Mutations in a minibinder against a DUF3305 domain-containing protein from Gammaproteobacteria

Target sequence: MLVVGETLVHNLLFIVITQVDLKGEQVEPTALNDQAEKVVEHFPVAVILERREAKSQWVDYVWSAVGVTVGSQDHLPRREAQLVHEEEGVQHYLYGGLQVALYVDQCESYYHNMMTETPRCYIVAYDAEESGTGMPEPFLVTMSFDEAHCYLEAEGEVYSVDVPPELYRWTEDYVLAHYVAEKKKKRKLVDWKKQGRERAS

Starting binder sequence: PPRPMTIPELRDFAAARFEEFARSADDEEAGEAFAESLLRAARRRGVPEGWDVDVTVSVRRPSPAARRRGARPRMTLIIPLRRR

Predicted starting complex, target first:
């Protein structure tokens, strides 16, 4: 069984095709429903890391997380980066074993993200100096700005990347399923105010 | 000669061949040979216009503990396309 993802980073498109074990009898992206809150859903992802030679005398390289693609459910216990592309002064690594989780109480954040002109996927990573491996170590991928930014003060770097179409669609389905009609009524009021402000620009 | 593939067609072309290959292969040398063969086949068929195409196979090895439980290496096919 294969999982196929795509992600575009500037002029470079990555098609990523991952072998998966056949464990399809278990739950799709659905909740572990033992919390009183609500349904939690998971979507497997991989991060594309980039190491680029720096022009600065202060550092030799600049690291960043530059993309997210559809991943596989990884039954291997270890997350690690694999070099997948190299050109002069630039290397790209695939870092798997991560998931996006959706929570009912974050749906307003997901909704606001998806309504922007450029929806973003957020990656939180220990930076290269903190990680012990000499490269960033992603530990969270989220569709929620609020969730990602809880980590800025304590634990690392936050990166903002394009949302893969499959992740966008999955998040949209979740928000539609769990976001109440009353919020939609209040958003119509907000939309007429937003429409007036956009005329001013 | 057939027209160049679109990007979705290249994706499907590669996925079909990788699925057959991945059923039995589990080492880096086989992966490298497959990558070279796939790239050659894609170029013969016609890569998407305006894109330079490469192919890499990455092999993730299980931990010693996971291997004792019967975990096998996992393969990932990566196709970087650079817009010209």
């Amino acid at each position: 069984m294969l999982v196929v993802g795509e992600t575009l980073v500037h002029n470079l498109l990555f098609i990523v095709i991952t072998q998966v074990d056949l464990k399809g009898e278990q739950v799709e992206p659905t909740a572990l429903n033992d919390q009183a809150e609500k349904v939690v859903e998971h979507f497997p992802v991989a991060v594309i890391l980039e190491r680029r030679e720096a022009k600065s005398q202060w550092v030799d390289y600049v690291w960043s997380a530059v993309g997210v693609t559809v991943g596989s459910q990884d039954h291997l216990p270890r997350r690690e980066a694999q070099l997948v592309h190299e050109e002069e002064g630039v290397q790209h690594y695939l870092y798997g074993g991560l998931q996006v989780a959706l929570y009912v109480d974050q749906c307003e954040s997901y909704y606001h993200n998806m309504m922007t002109e450029t929806p973003r996927c957020y990656i939180v990573a220990y930076d290269a100096e903190e990680s012990g491996t000499g490269m960033p170590e992603p530990f969270l991928v989220t569709m929620s700005f609020d969730e990602a930014h809880c980590y800025l003060e304590a634990e690392g770097e936050v990166y903002s990347v394009d949302v893969p179409p499959e992740l966008y669609r999955w998040t949209e389905d979740y928000v539609l399923a769990h976001y109440v009609a009353e919020k939609k009524k209040k958003r119509k009021l907000v939309d007429w105010k937003k429409q007036g402000r956009e005329r001013a620009s | 000669p057939p027209r160049p593939m679109t990007i979705p067609e290249l994706r499907d072309f590669a996925a079909a061949r990788f699925e057959e290959f991945a059923r039995s292969a589990d080492d880096e040398e086989a992966g490298e040979a497959f990558a070279e063969s796939l790239l050659r086949a894609a170029r013969r068929r016609g890569v998407p216009e305006g894109w330079d195409v490469d192919v890499t196979v990455s092999v993730r090895r299980p931990s010693p503990a996971a291997r004792r439980r019967g975990a096998r290496p996992r393969m990932t096919l990566i196709i970087p396309l650079r817009r010209r």

All structures and binding effects were computed from modelled interfaces, not measured.

1. With methionine in place of Arg61 and glycine in place of Pro80 in the starting binder, predicted affinity fell sharply. Position 61, in a loop, made no steady contact either way. Pro80, in the third strand, had rested against target Phe14 and His85, whereas glycine only grazed Leu13 and Phe14. Losing the proline ring was the likelier cause.

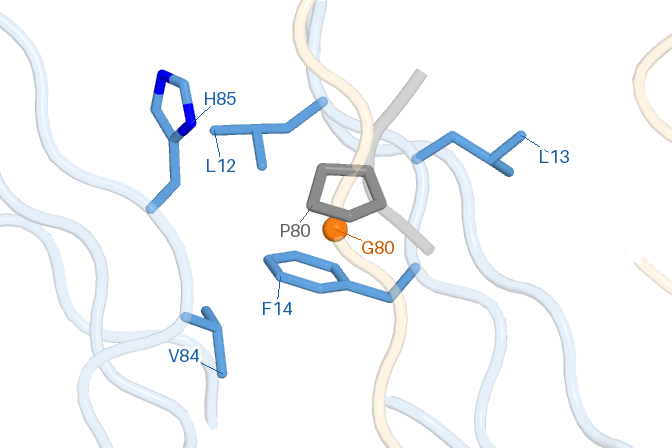
Glycine in place of Pro80 near target Phe14 and His85, with the old side chain gray, the new orange and target residues blue. Throughout, dashed lines are the polar contacts of just the one model drawn; only those that persist from model to model count as bonds in the text.

2. Alanine in place of Met75 and lysine in place of Pro80 gave a poorer predicted binder. Ala75 kept the backbone hydrogen bond with target Gln19. Lys80 touched target Phe14 and formed a salt bridge with Glu147, but lost His85. The pose shifted, and binder Trp51 left target Leu13.

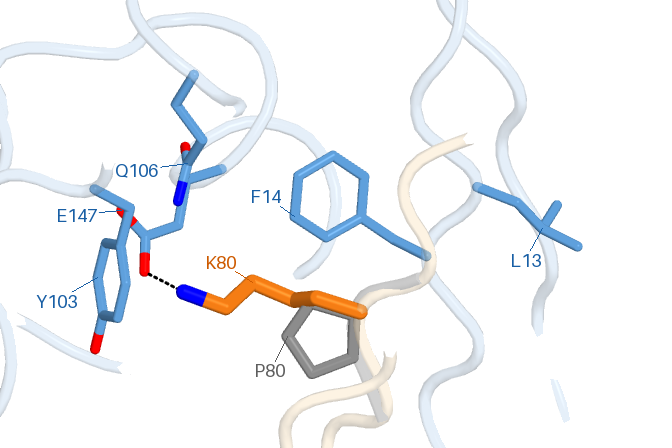
Lysine in place of Pro80 near target Phe14 and Glu147, with the old binder laid onto the new pose.

3. Aspartate in place of Glu19, in the binder's first helix, was predicted to diminish binding. Both the longer and the shorter acid lay against target Leu2, so the contacts did not explain the decline.

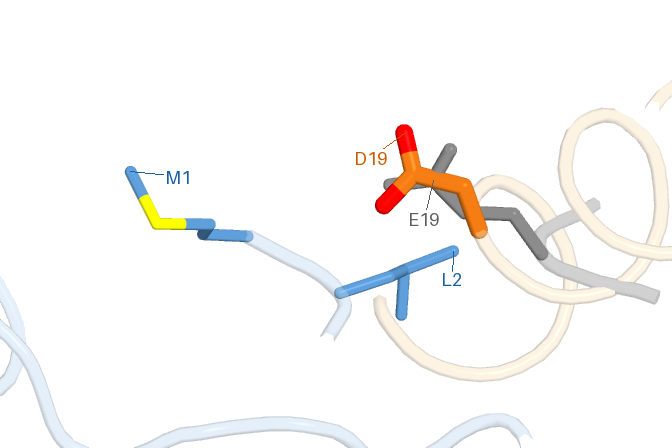
Aspartate in place of Glu19 near target Met1 and Leu2.

4. The variant with leucine in place of Ser58 and valine in place of Ile78 ranked higher and became the template, the basis for further mutations. In the second strand, Leu58 traded serine's hydrogen bond to target Gln82 for contact with Gln82 and Val84. Val78, in the third strand, still touched Val84. Covering that nonpolar side chain more fully may have helped, although neither mutation was tested alone.

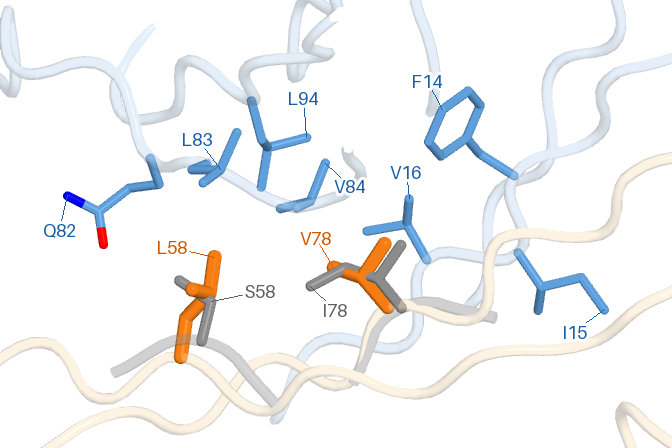
Leucine in place of Ser58 and valine in place of Ile78 near target Val16, Gln82 and Val84.

5. With asparagine in place of Leu58 and phenylalanine in place of Leu81, the modelled interface deteriorated markedly. Polar Asn58 only skimmed target Gln82, Leu83 and Val84. Phe81 kept leucine's backbone bond with target Leu13 and its contacts with Leu13 and Ile15, while binder Arg11 lost its salt bridge to target Glu6. Either mutation could have contributed.

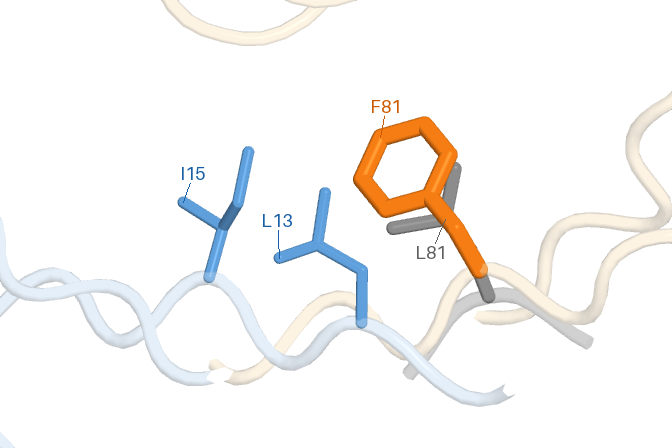
Phenylalanine in place of Leu81 near target Leu13 and Ile15.

6. Aspartate in place of Leu58 and glutamate in place of Arg60 made a much poorer predicted binder. Glu60, in a loop, formed a salt bridge with target Arg79. However, Asp58 touched only Gln82, and binder Thr56 lost its hydrogen bond to the backbone of target Val84. A charged side chain probably suited this nonpolar spot poorly.

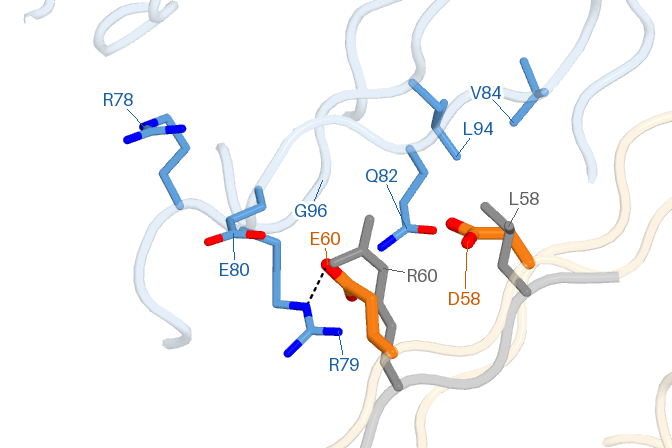
Aspartate in place of Leu58 and glutamate in place of Arg60 near target Arg79, Gln82 and Val84.

7. Glutamate in place of Arg60, on its own, was predicted to boost binding and was carried forward. Arginine had only brushed target Asp74 and Glu80. Glutamate lay against target Arg78, whose positive charge may have outweighed repulsion from nearby Asp74. This result pointed to Asp58 as the liability in variant 6.

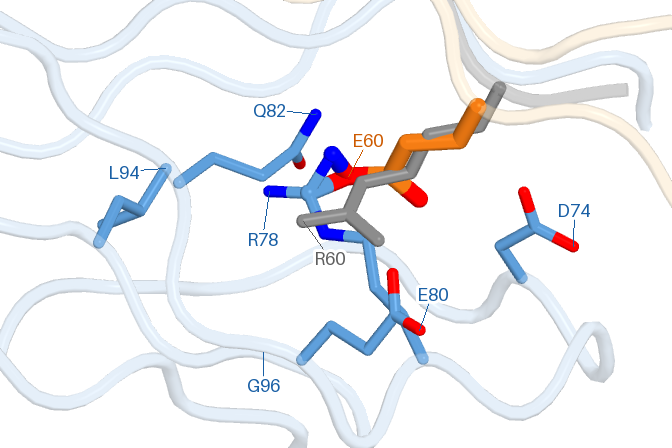
Glutamate in place of Arg60 near target Asp74, Arg78 and Glu80.

8. Predicted affinity fell steeply with phenylalanine in place of Val78. Valine had touched target Val16 and Val84, and the ring also reached Phe14, Ile48 and Leu94. Meanwhile, binder Thr56 lost its side-chain contact with target Val84, and binder Arg74 its salt bridge with target Asp74. Despite its wider reach, the ring may have been too bulky for this hydrophobic site.

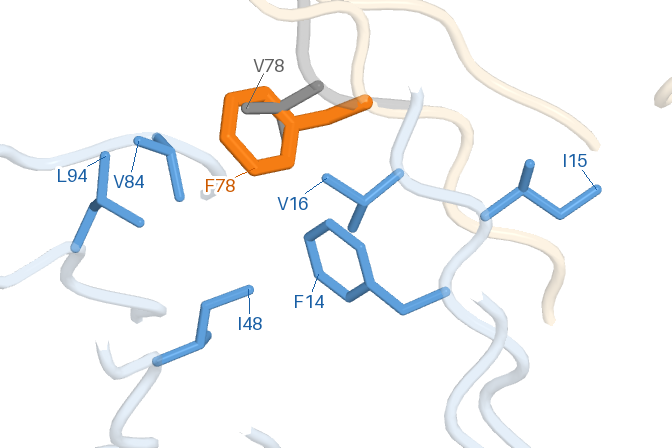
Phenylalanine in place of Val78 near target Phe14, Val16, Ile48, Val84 and Leu94.

9. Asparagine in place of Arg74 and arginine in place of Leu81 ranked far lower. Asn74 lost arginine's contact with target Thr18 and salt bridge with Asp74. Arg81 gave up the backbone bond with target Leu13 and the contacts with Leu13 and Ile15. Binder Arg82 and Arg83 also lost their bonds to target Glu87 and Asn11, respectively, suggesting that the strand's end had peeled away.

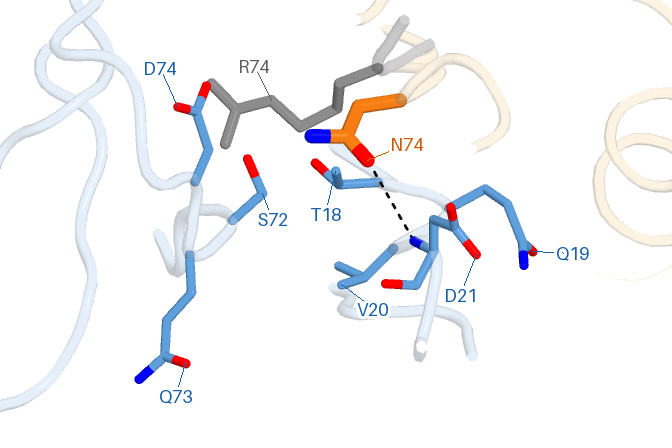
Asparagine in place of Arg74 near target Thr18, Gln19 and Asp74.

10. When the only mutation was glutamine in place of Leu81, the modelled interface deteriorated. Glutamine preserved the backbone bond and side-chain contact with target Leu13 but lost Ile15. A polar amide was probably a weaker partner than leucine for these aliphatic residues.

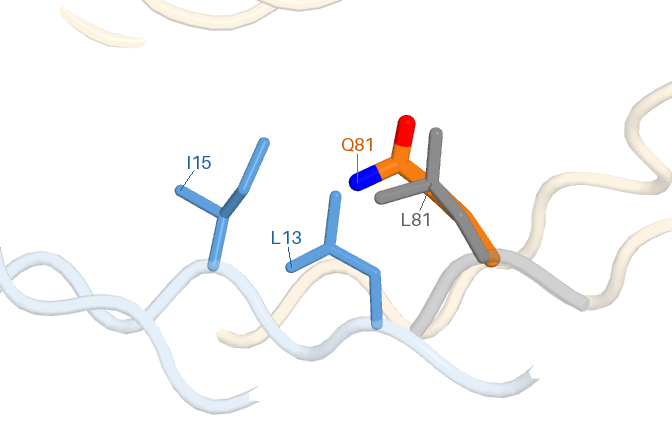
Glutamine in place of Leu81 near target Leu13 and Ile15.

11. Tyrosine in place of Leu81 and phenylalanine in place of Arg83 were together predicted to diminish binding greatly. Phe83 kept the backbone bond with target Asn11 and added contact with Leu8. Tyr81, however, lost target Ile15, while binder Trp51 came off target Leu13 and binder Thr56 lost side-chain contact with target Val84. An aromatic ring at position 81 may have fitted poorly, though it was never tested alone.

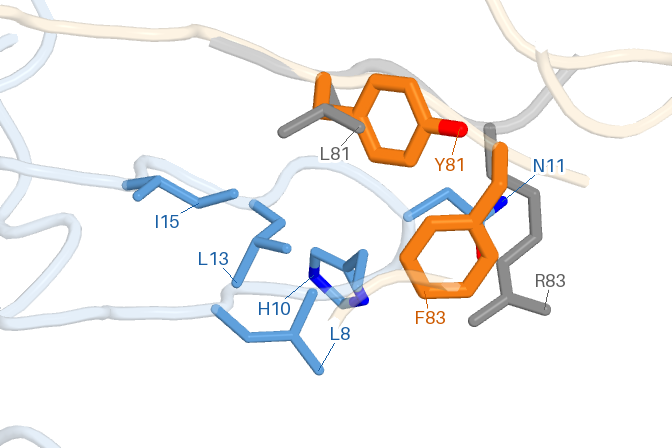
Tyrosine in place of Leu81 and phenylalanine in place of Arg83 near target Leu8, Asn11, Leu13 and Ile15.

12. With leucine in place of Pro62 and phenylalanine in place of Met75, predicted affinity rose, and this variant became the template. Leu62 lost proline's contact with target Leu76, and Phe75 still bonded to target Gln19 through its backbone. New contacts arose elsewhere: binder Leu58 met target Leu76, Glu60 met target His75, and Arg61 formed a salt bridge with target Glu80. The binder loop may have settled more favorably, but neither mutation could be credited separately.

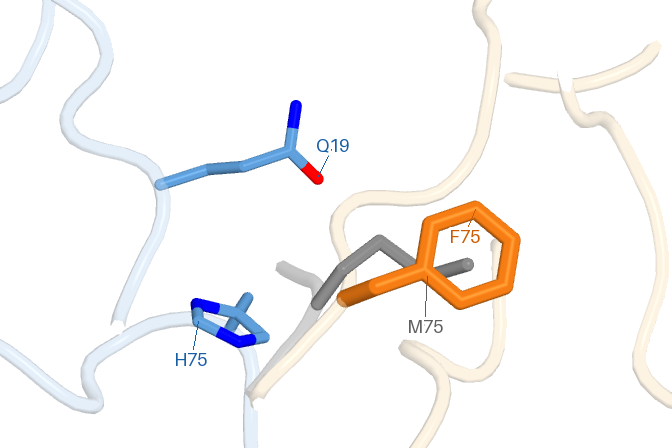
Phenylalanine in place of Met75 near target Gln19 and His75.

13. Isoleucine in place of Pro73 yielded a poorer predicted binder. Both residues only grazed target Gln19, yet the contacts that binder Leu58, Glu60 and Arg61 had just gained disappeared. Proline's rigidity may have held the loop in a useful shape.

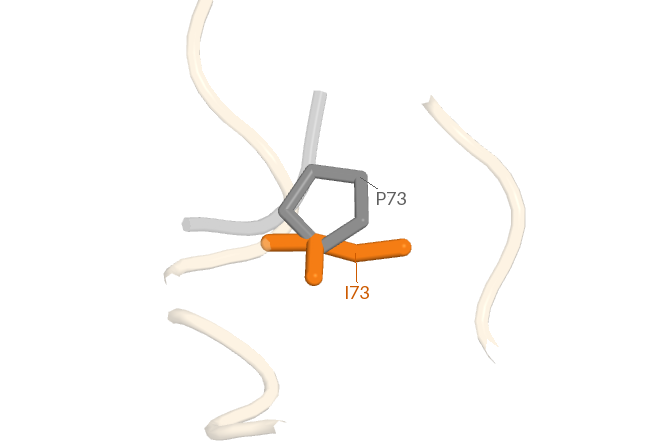
Isoleucine in place of Pro73, with no target residue close enough to be drawn.

14. The variant with leucine in place of Ile7 and aspartate in place of Leu77 ranked far lower. It could not be placed reliably on the target, so its contacts were unknown. In the template, Ile7 had touched target Leu13, and Leu77 had met target Ile17 through both backbone and side chain. A charge beside Ile17 seemed the more disruptive change.

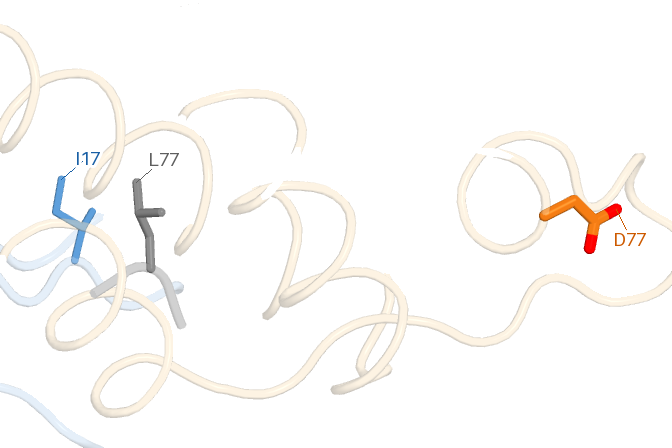
Aspartate in place of Leu77 near target Ile17, with the variant laid onto the earlier design's pose.

15. Tyrosine in place of both Arg74 and Ile79 caused predicted affinity to fall sharply. Tyr74 hydrogen-bonded to target Asp21 but could not reproduce the salt bridge with Asp74, while Tyr79 kept the backbone bond with target Ile15. Contacts with target Leu76 and Glu80 also vanished. The lost charge or the added bulk could have been responsible.

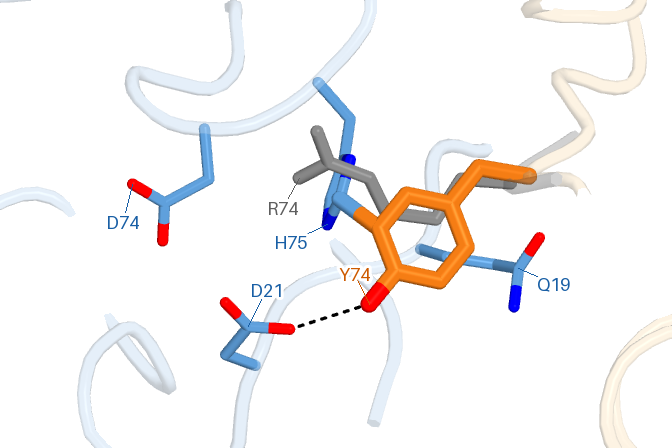
Tyrosine in place of Arg74 near target Gln19, Asp21, Asp74 and His75.

16. Arginine in place of Val78 was predicted to diminish binding severely. Valine had sat against target Val84, whereas no dependable binding arrangement emerged for arginine. A long, charged side chain was probably incompatible with a site that had also disfavored phenylalanine.

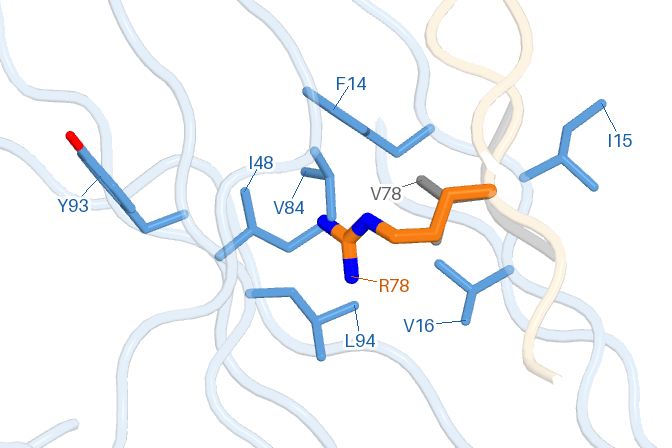
Arginine in place of Val78 near target Phe14, Val16 and Val84, with the variant laid onto the earlier design's pose.

17. With glutamate in place of Leu58 and lysine in place of Arg82, the modelled interface deteriorated greatly. Lys82 kept the contact with target Leu12 and the salt bridge with Glu87. Glu58 retained target Gln82 but lost Leu76 and Val84, making it the likelier cause, in line with variants 5 and 6.

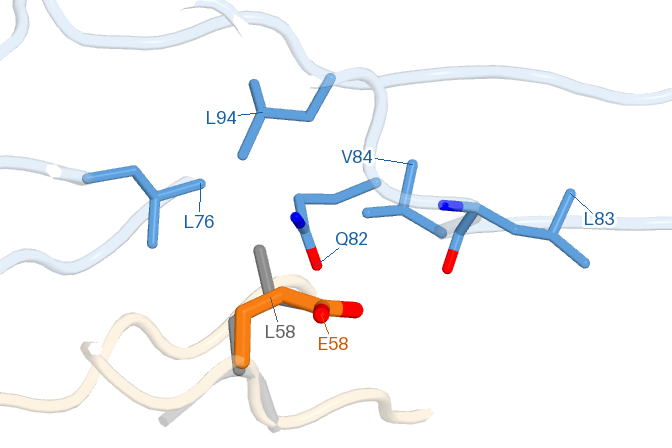
Glutamate in place of Leu58 near target Leu76, Gln82 and Val84.

Variant 12 was the best design overall, ranking far higher than the starting binder, with a confidently modelled interface. It carried the mutations to Leu58, Glu60, Leu62, Phe75 and Val78.

Final binder sequence: PPRPMTIPELRDFAAARFEEFARSADDEEAGEAFAESLLRAARRRGVPEGWDVDVTVLVERLSPAARRRGARPRFTLVIPLRRR

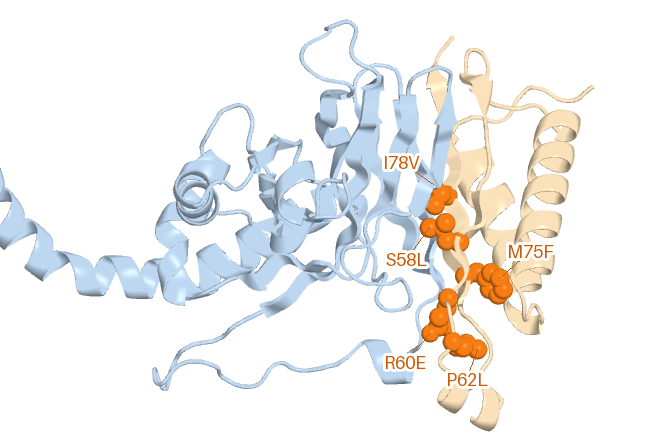
The final complex, with the target pale blue, the binder pale orange and side chains that differ from the start as orange spheres.

The predictions favor a binder whose third strand pairs with the target backbone, through positions 77, 79, 81 and 83 opposite Ile17, Ile15, Leu13 and Asn11. The binder's first helix covers target Leu2, Val4 and the same strand, with glutamate preferred to aspartate at position 19.

Aliphatic side chains of moderate size are favored at the core: Leu81 against target Leu13 and Ile15, Leu77 against Ile17, Val78 against Val84, and Leu58 against Leu76 and Val84. Proline appears worth keeping at position 80, against target Phe14 and His85, and at loop position 73. Charges fit at the rim, where glutamate is preferred to arginine at position 60, and binder Arg11, Arg61, Arg74 and Arg82 pair with target Glu6, Glu80, Asp74 and Glu87, respectively.

The predictions argue against bulk or charge at position 78 and, mostly from paired mutations, against polar or charged residues at 58, 77 and 81 and aromatic rings at 81. Extra contacts did not ensure a better predicted binder when existing ones were lost.